# A minibinder on the helical surface of ribonuclease VapC

The binder covered a surface of ribonuclease VapC where nonpolar helical side chains lay beside a proline-rich loop, bordered by an aspartate and several arginines.

Target sequence: MILLDTNVISEALRPAPSPEVVRWLDANFAGSAISSITILELGAGLALLNAGKRKDALENAITRTVRRFGSRVYAFDAAAAHTAAALLAEARARGLALHQIPNKLADLQIAGIALAYGLDLATRNVGDFEGLRLKLINPWSVGT

Starting binder sequence: MSLEELLEEYAKSEEHSKIYGLAKGFIKALGEYTVDEIKEALRRKYSESELERIYFFHDLHSYQ

Structure prediction before any mutation:
Amino acid sequence: MILLDTNVISEALRPAPSPEVVRWLDANFAGSAISSITILELGAGLALLNAGKRKDALENAITRTVRRFGSRVYAFDAAAAHTAAALLAEARARGLALHQIPNKLADLQIAGIALAYGLDLATRNVGDFEGLRLKLINPWSVGT
Amino acid sequence: MSLEELLEEYAKSEEHSKIYGLAKGFIKALGEYTVDEIKEALRRKYSESELERIYFFHDLHSYQ
Repeated sequence: MILLDTNVISEALRPAPSPEVVRWLDANFAGSAISSITILELGAGLALLNAGKRKDALENAITRTVRRFGSRVYAFDAAAAHTAAALLAEARARGLALHQIPNKLADLQIAGIALAYGLDLATRNVGDFEGLRLKLINPWSVGT
Repeated sequence: MSLEELLEEYAKSEEHSKIYGLAKGFIKALGEYTVDEIKEALRRKYSESELERIYFFHDLHSYQ
């Protein structure tokens, strides 16, 4: 099972998404999941939009898209939280740059979910997760 | 043109993903056809796995 970072779903929502990302999502949809962190980030982005028909339409699109994942939605639960906290402690103790993960709480939380549940991670920013025991996939450059 | 011809034209126009092309065709067809008519036309030709992916990309782009 491959956990999608928010940037993968955000790309697919764009009017003209990358053909590489589209092909990758088409091939991998049944084996893909999203997290509650992605739901939060998409909702936060909606909250920044002016009220109107466009915002309502985008909210409906996101709601239906999330529903398409069905049971393939992973929460940031106690197991994920314990795992994320352990990553911070290990990074500090070893001087690993989880590259200032405190500045990107969502990335820490997504990494915690992926590690707690044995998921691979699809993201544009593989460098943000280097040094973790995660299989990282960049849909923008797969098969090129 | 017929609904089936419209959908087929969109499927062929997407070089790298027939499924994505069909999802865009679905959105275009909503100008003239109901959701039920479009889904029925798609069910006649595509597998359940293909339909799930068509609907996924349709939902992503349904906001236009």

Helix 4 of the 64-residue binder laid F56, F57 and L60 across a central patch that included target A12, L13, V22, L25 and F29. Binder R53 paired with target D26, and binder D59 with target R64 and R68. All structures and outcomes here were computed, and none was measured in a laboratory. Each variant was made from and compared with the baseline, the best design up to that point.

## The C-terminal tail and the central patch

Y63F gave a poorer predicted binder. In the binder's tail, Y63 had rested against target L13, A57, L58 and A61 and hydrogen-bonded to the L13 backbone. Phenylalanine kept the packing but lacked the hydroxyl for that bond. Binder Q64 bonded to L13 instead, while binder H61 lost touch with target P15. The hydroxyl therefore seemed useful.

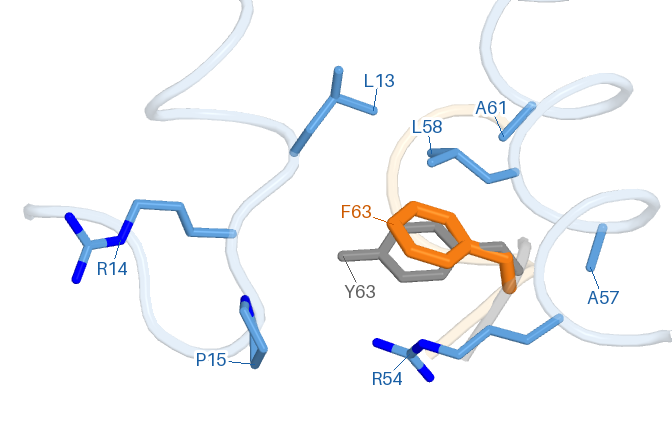
Y63F near target L13, A57, L58 and A61, with the old side chain gray, the new one orange and target residues blue. Only one of the repeated predictions is pictured each time, with dashes for its possible hydrogen bonds; a bond that most other predictions lack is treated as absent in the text.

H16E/Y20E/E52W/F57Y brought a large predicted loss, and the binder could not be placed reliably. Binder H16 had touched target P19 and R23, Y20 had covered P17 and V22, and F57 had met V22, L25 and D26, whereas E52 only grazed the target. New acidic groups may have suited this largely nonpolar surface badly, but no substitution could be singled out.

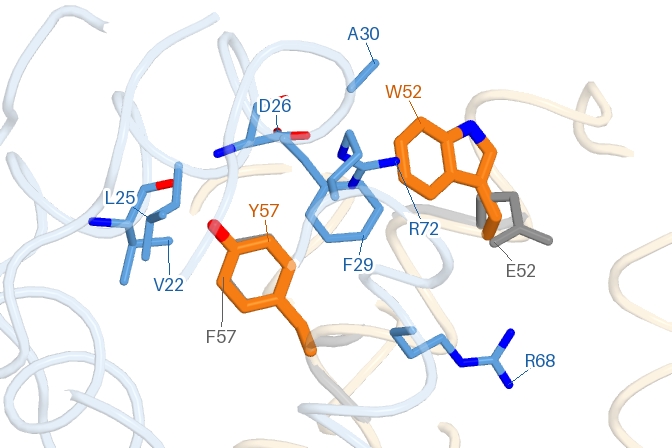
E52W and F57Y laid onto the earlier design's pose, near target V22, L25, D26, F29 and R68.

## The region facing target D26 and its supporting helices

R53I was expected to hurt greatly. Isoleucine preserved this helix 4 position's contact with target F29 but gave up the salt bridge to D26. Binder F56 gained contact with target L25, and binder K39 no longer sat near the like charge of target R68, yet these changes apparently could not make up for the ion pair.

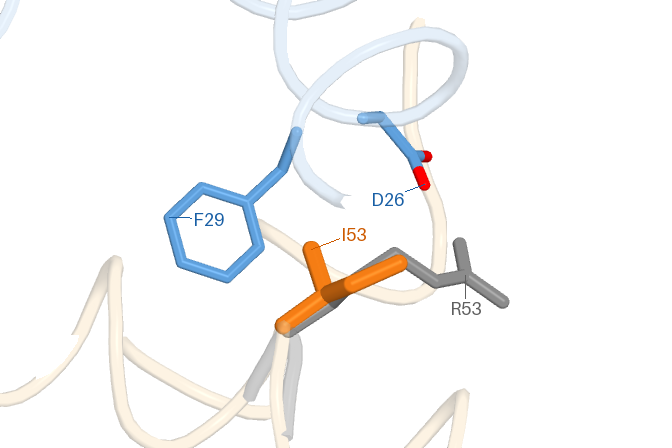
R53I beside target D26 and F29.

I27L produced a predicted gain and entered the baseline. Neither side chain at this helix 2 position made lasting contact with the target, so its contacts did not explain the result. Leucine generally suits a helix better than the beta-branched isoleucine and may have steadied the binder's fold.

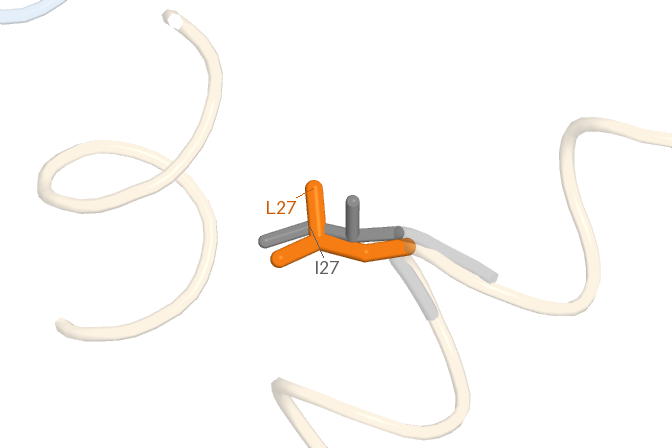
I27L, with no target residue close enough to be drawn.

F57I made a much poorer predicted binder, with no dependable placement on the target. The binder's phenyl ring had spanned target V22, L25 and D26. A shorter, branched side chain probably could not fill the same space, which suggested that hydrophobicity alone was insufficient here.

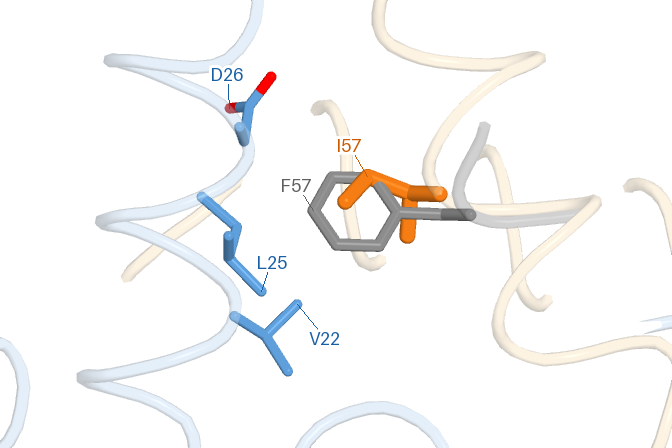
F57I with target V22, L25 and D26.

## The flanking loops and the charged rim

With H16F/S17G/H61L/Y63F came a predicted loss. Binder F16 reached target P17 and V22 as well as P19, and its neighbour E15 gained contacts with P19 and R23. However, the other substitutions removed hydrogen bonds from binder S17 to target D26, from H61 to the A12 backbone and from Y63 to the L13 backbone. Although binder Q64 again bonded to L13, the lost polar contacts may have outweighed the added packing.

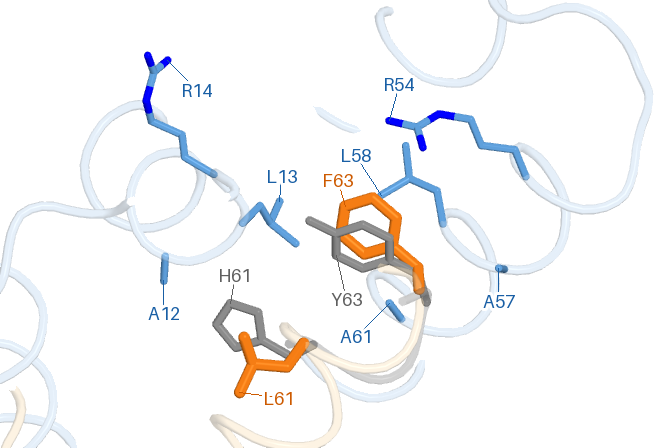
Y63F and H61L near target A12, L13, R14, A57 and L58.

Q64L left predicted binding essentially unchanged and was not kept. The binder's terminal residue lay against target P15 as either glutamine or leucine. Binder H61 added packing with target L13 and a hydrogen bond to the R14 backbone, without evident benefit.

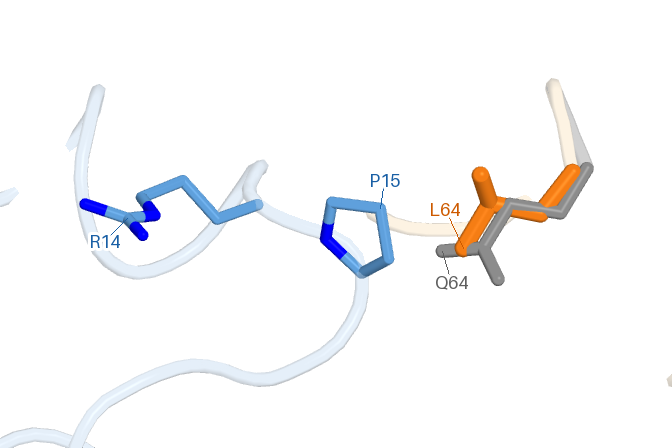
Q64L beside target R14 and P15.

H16F/Y55F/S62R/Y63F was a far poorer predicted binder and yielded no trustworthy complex. In the baseline, binder H16 had touched target P19, Y55 had leaned on R68, and S62 and Y63 had hydrogen-bonded to R64 and the L13 backbone, respectively. An arginine at binder position 62 might have been repelled by target R64, compounding the loss of the Y63 hydroxyl, though the effects were not separable.

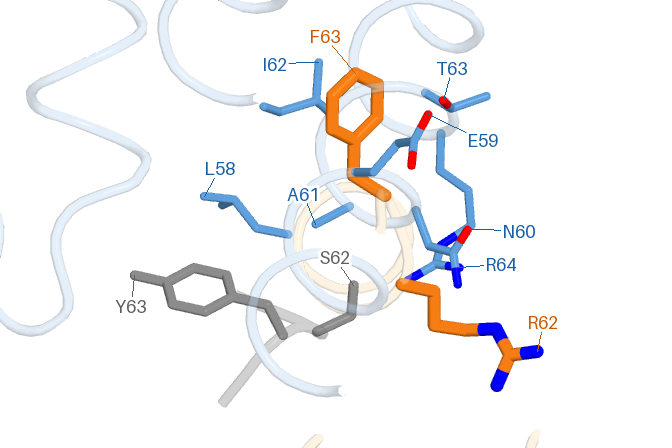
Y63F and S62R laid onto the earlier design's pose, near target L58, A61 and R64.

R53V led to a large predicted loss. Valine still touched target D26 and F29 but could not form the salt bridge. Together with R53I, this pointed to a need for the charge, although placing a beta-branched residue in helix 4 might also have cost something in both cases.

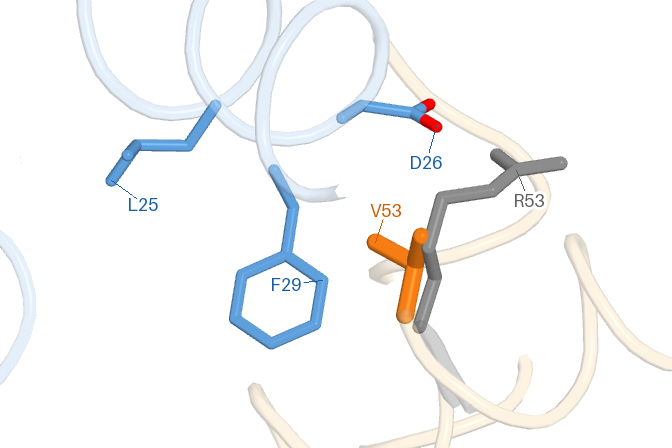
R53V with target L25, D26 and F29.

L7F/S13E/H16F/Q64L gave a better predicted binder, and all four substitutions were carried forward. Binder positions 7 and 13 had no persistent target contact before or after, and L64 stayed on target P15. Where binder H16 had met only P19, F16 also covered P17 and V22. Binder E15 gained packing on P19 and a backbone hydrogen bond to R23, while H61 traded contact with P15 for L13. Aromatic rings pack well against proline, making F16 a plausible contributor, but H16F was never tested alone and had also appeared in losing combinations.

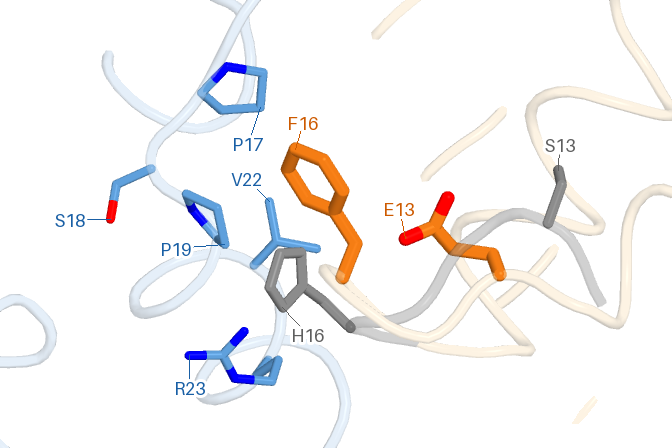
H16F and S13E with target P17, P19, V22 and R23.

## The binding face of helix 4

E52A/R53K/F57H/L60M was expected to hurt severely, and the binder's position became uncertain. Binder E52 had touched target F29, R53 had paired with D26, F57 had covered V22 and L25, and L60 had nestled against A12, L13 and T65. Lysine retained the positive charge, but the smaller, more polar histidine may have matched the central patch poorly. Any of the four could have contributed.

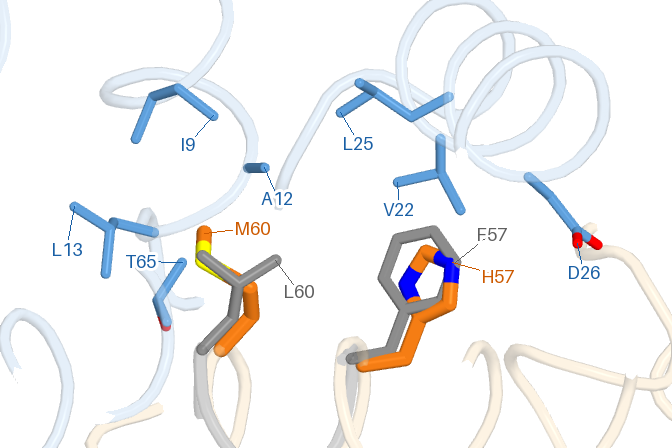
L60M and F57H laid onto the earlier design's pose, near target A12, L13, V22, L25 and T65.

For F57Y/L60H/Y63E/L64M, the predicted loss was large, and no reliable arrangement emerged. The original binder residues had formed a strip running from target V22 and L25 across A12 and L13 to P15 and L58. Introducing a hydroxyl, an imidazole and a carboxylate along it probably asked nonpolar surface to bury groups that prefer water.

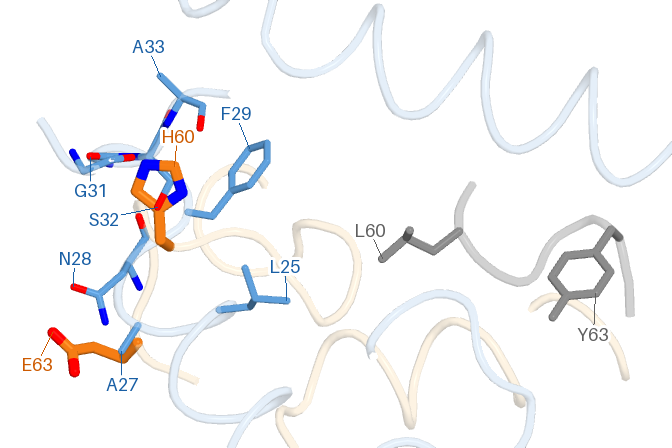
Y63E and L60H laid onto the earlier design's pose, with target L25, N28, F29 and S32.

F16L/F57V made a much poorer predicted binder whose contacts could not be assigned. Both substitutions exchanged a binder ring for a smaller aliphatic group, one formerly over target P17, P19 and V22, the other over V22, L25 and D26. The result resembled that of F57I, so shrinking position 57 might have sufficed, leaving the effect of F16L unknown.

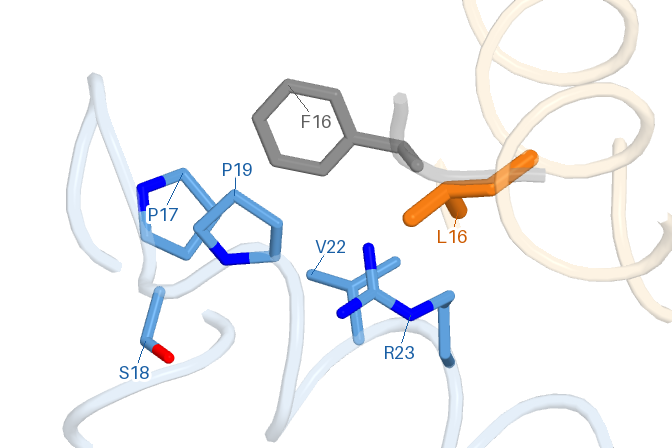
F16L laid onto the earlier design's pose, near target P17, P19 and V22.

E15L/K39A/F57Y/D59E incurred a large predicted loss, with no well-defined binding mode. Binder E15 had contacted target P19 and R23, and D59 had formed salt bridges with R64 and R68. Removing binder K39 might have eased repulsion from R68, but the longer glutamate could have misaligned those bridges, and tyrosine added a hydroxyl to the ring that had faced V22 and L25. Every variant containing F57Y fared badly, though none isolated it.

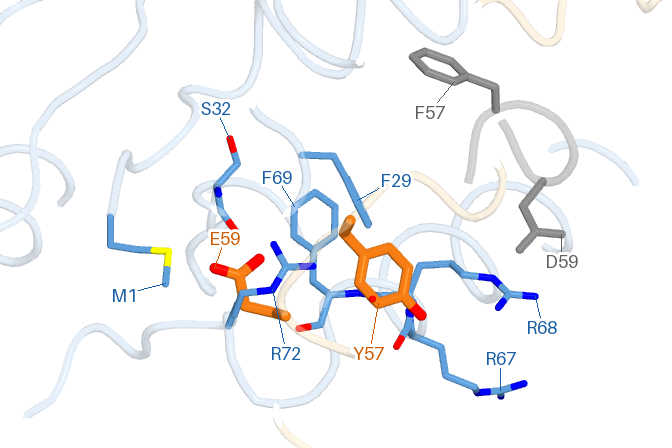
F57Y and D59E laid onto the earlier design's pose, with target F29, R68, F69 and R72.

## The surface from target P17 to D26

F16Y/S17T was expected to help, and both substitutions joined the baseline. Binder Y16 retained the packing on target P17, P19 and V22 and added a hydrogen bond to the P17 backbone. Binder T17 kept serine's bond to D26 and, with its extra methyl group, also packed against R23 and D26. Binder H61 regained contact with target P15. Each substitution extended an existing interaction, so either or both may have been responsible.

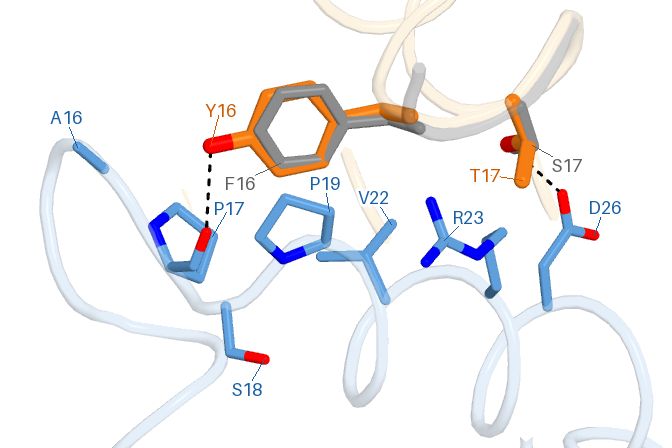
F16Y and S17T beside target P17, P19, V22, R23 and D26.

Y20F/Y55H/F57W/S62Y resulted in a far poorer predicted binder. Binder F20 still met target P17 and V22, and H55 still met R68. W57 kept contact with V22 and L25, reached A12 and hydrogen-bonded to D26, while Y62 lost serine's bond to R64. That loss or the bulk of tryptophan may have mattered, but the contacts did not readily explain so large a decline.

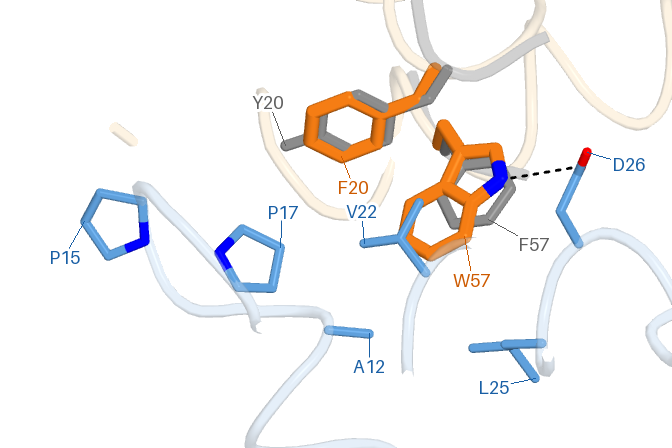
F57W and Y20F with target A12, P17, V22, L25 and D26.

## The interface as a whole

The best design carried L7F/S13E/H16Y/S17T/I27L/Q64L. It was a far better predicted binder than the starting design, and its interface was modelled with confidence.

Final binder sequence: MSLEELFEEYAKEEEYTKIYGLAKGFLKALGEYTVDEIKEALRRKYSESELERIYFFHDLHSYL

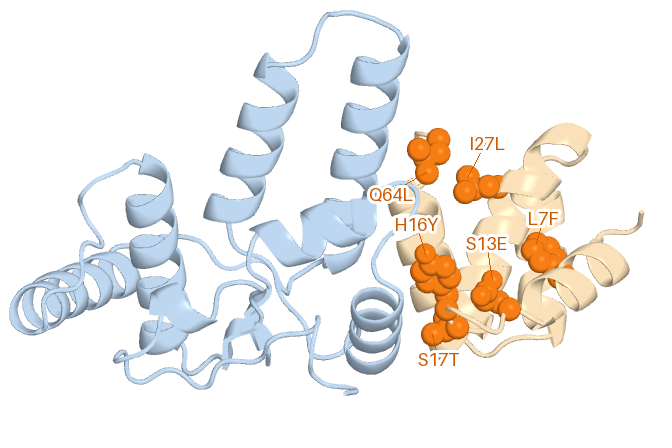
The whole final complex, with the target pale blue, the binder pale orange and side chains that differ from the start as orange spheres.

The predictions most clearly favored three binder residues: phenylalanine at 57 over target V22 and L25, arginine at 53 paired with target D26, and tyrosine at 63 bonded to the target L13 backbone. On evidence from combined substitutions, they also favored tyrosine at binder position 16 against the proline-rich loop and threonine at 17 beside D26. Binder F56 and L60 supplied nonpolar packing, D59 met the target's arginines and H61 bonded to its backbone, though none was tested alone. Leucine was preferred to isoleucine at binder position 27, and position 64 accepted glutamine or leucine.

The changes to avoid, by these predictions, were branched nonpolar residues in place of binder R53, removal of the Y63 hydroxyl and, less certainly, new polar groups over the central patch. Every replacement tried for binder F57, whether smaller, larger or more polar, came with a large predicted loss, although only isoleucine was tested by itself.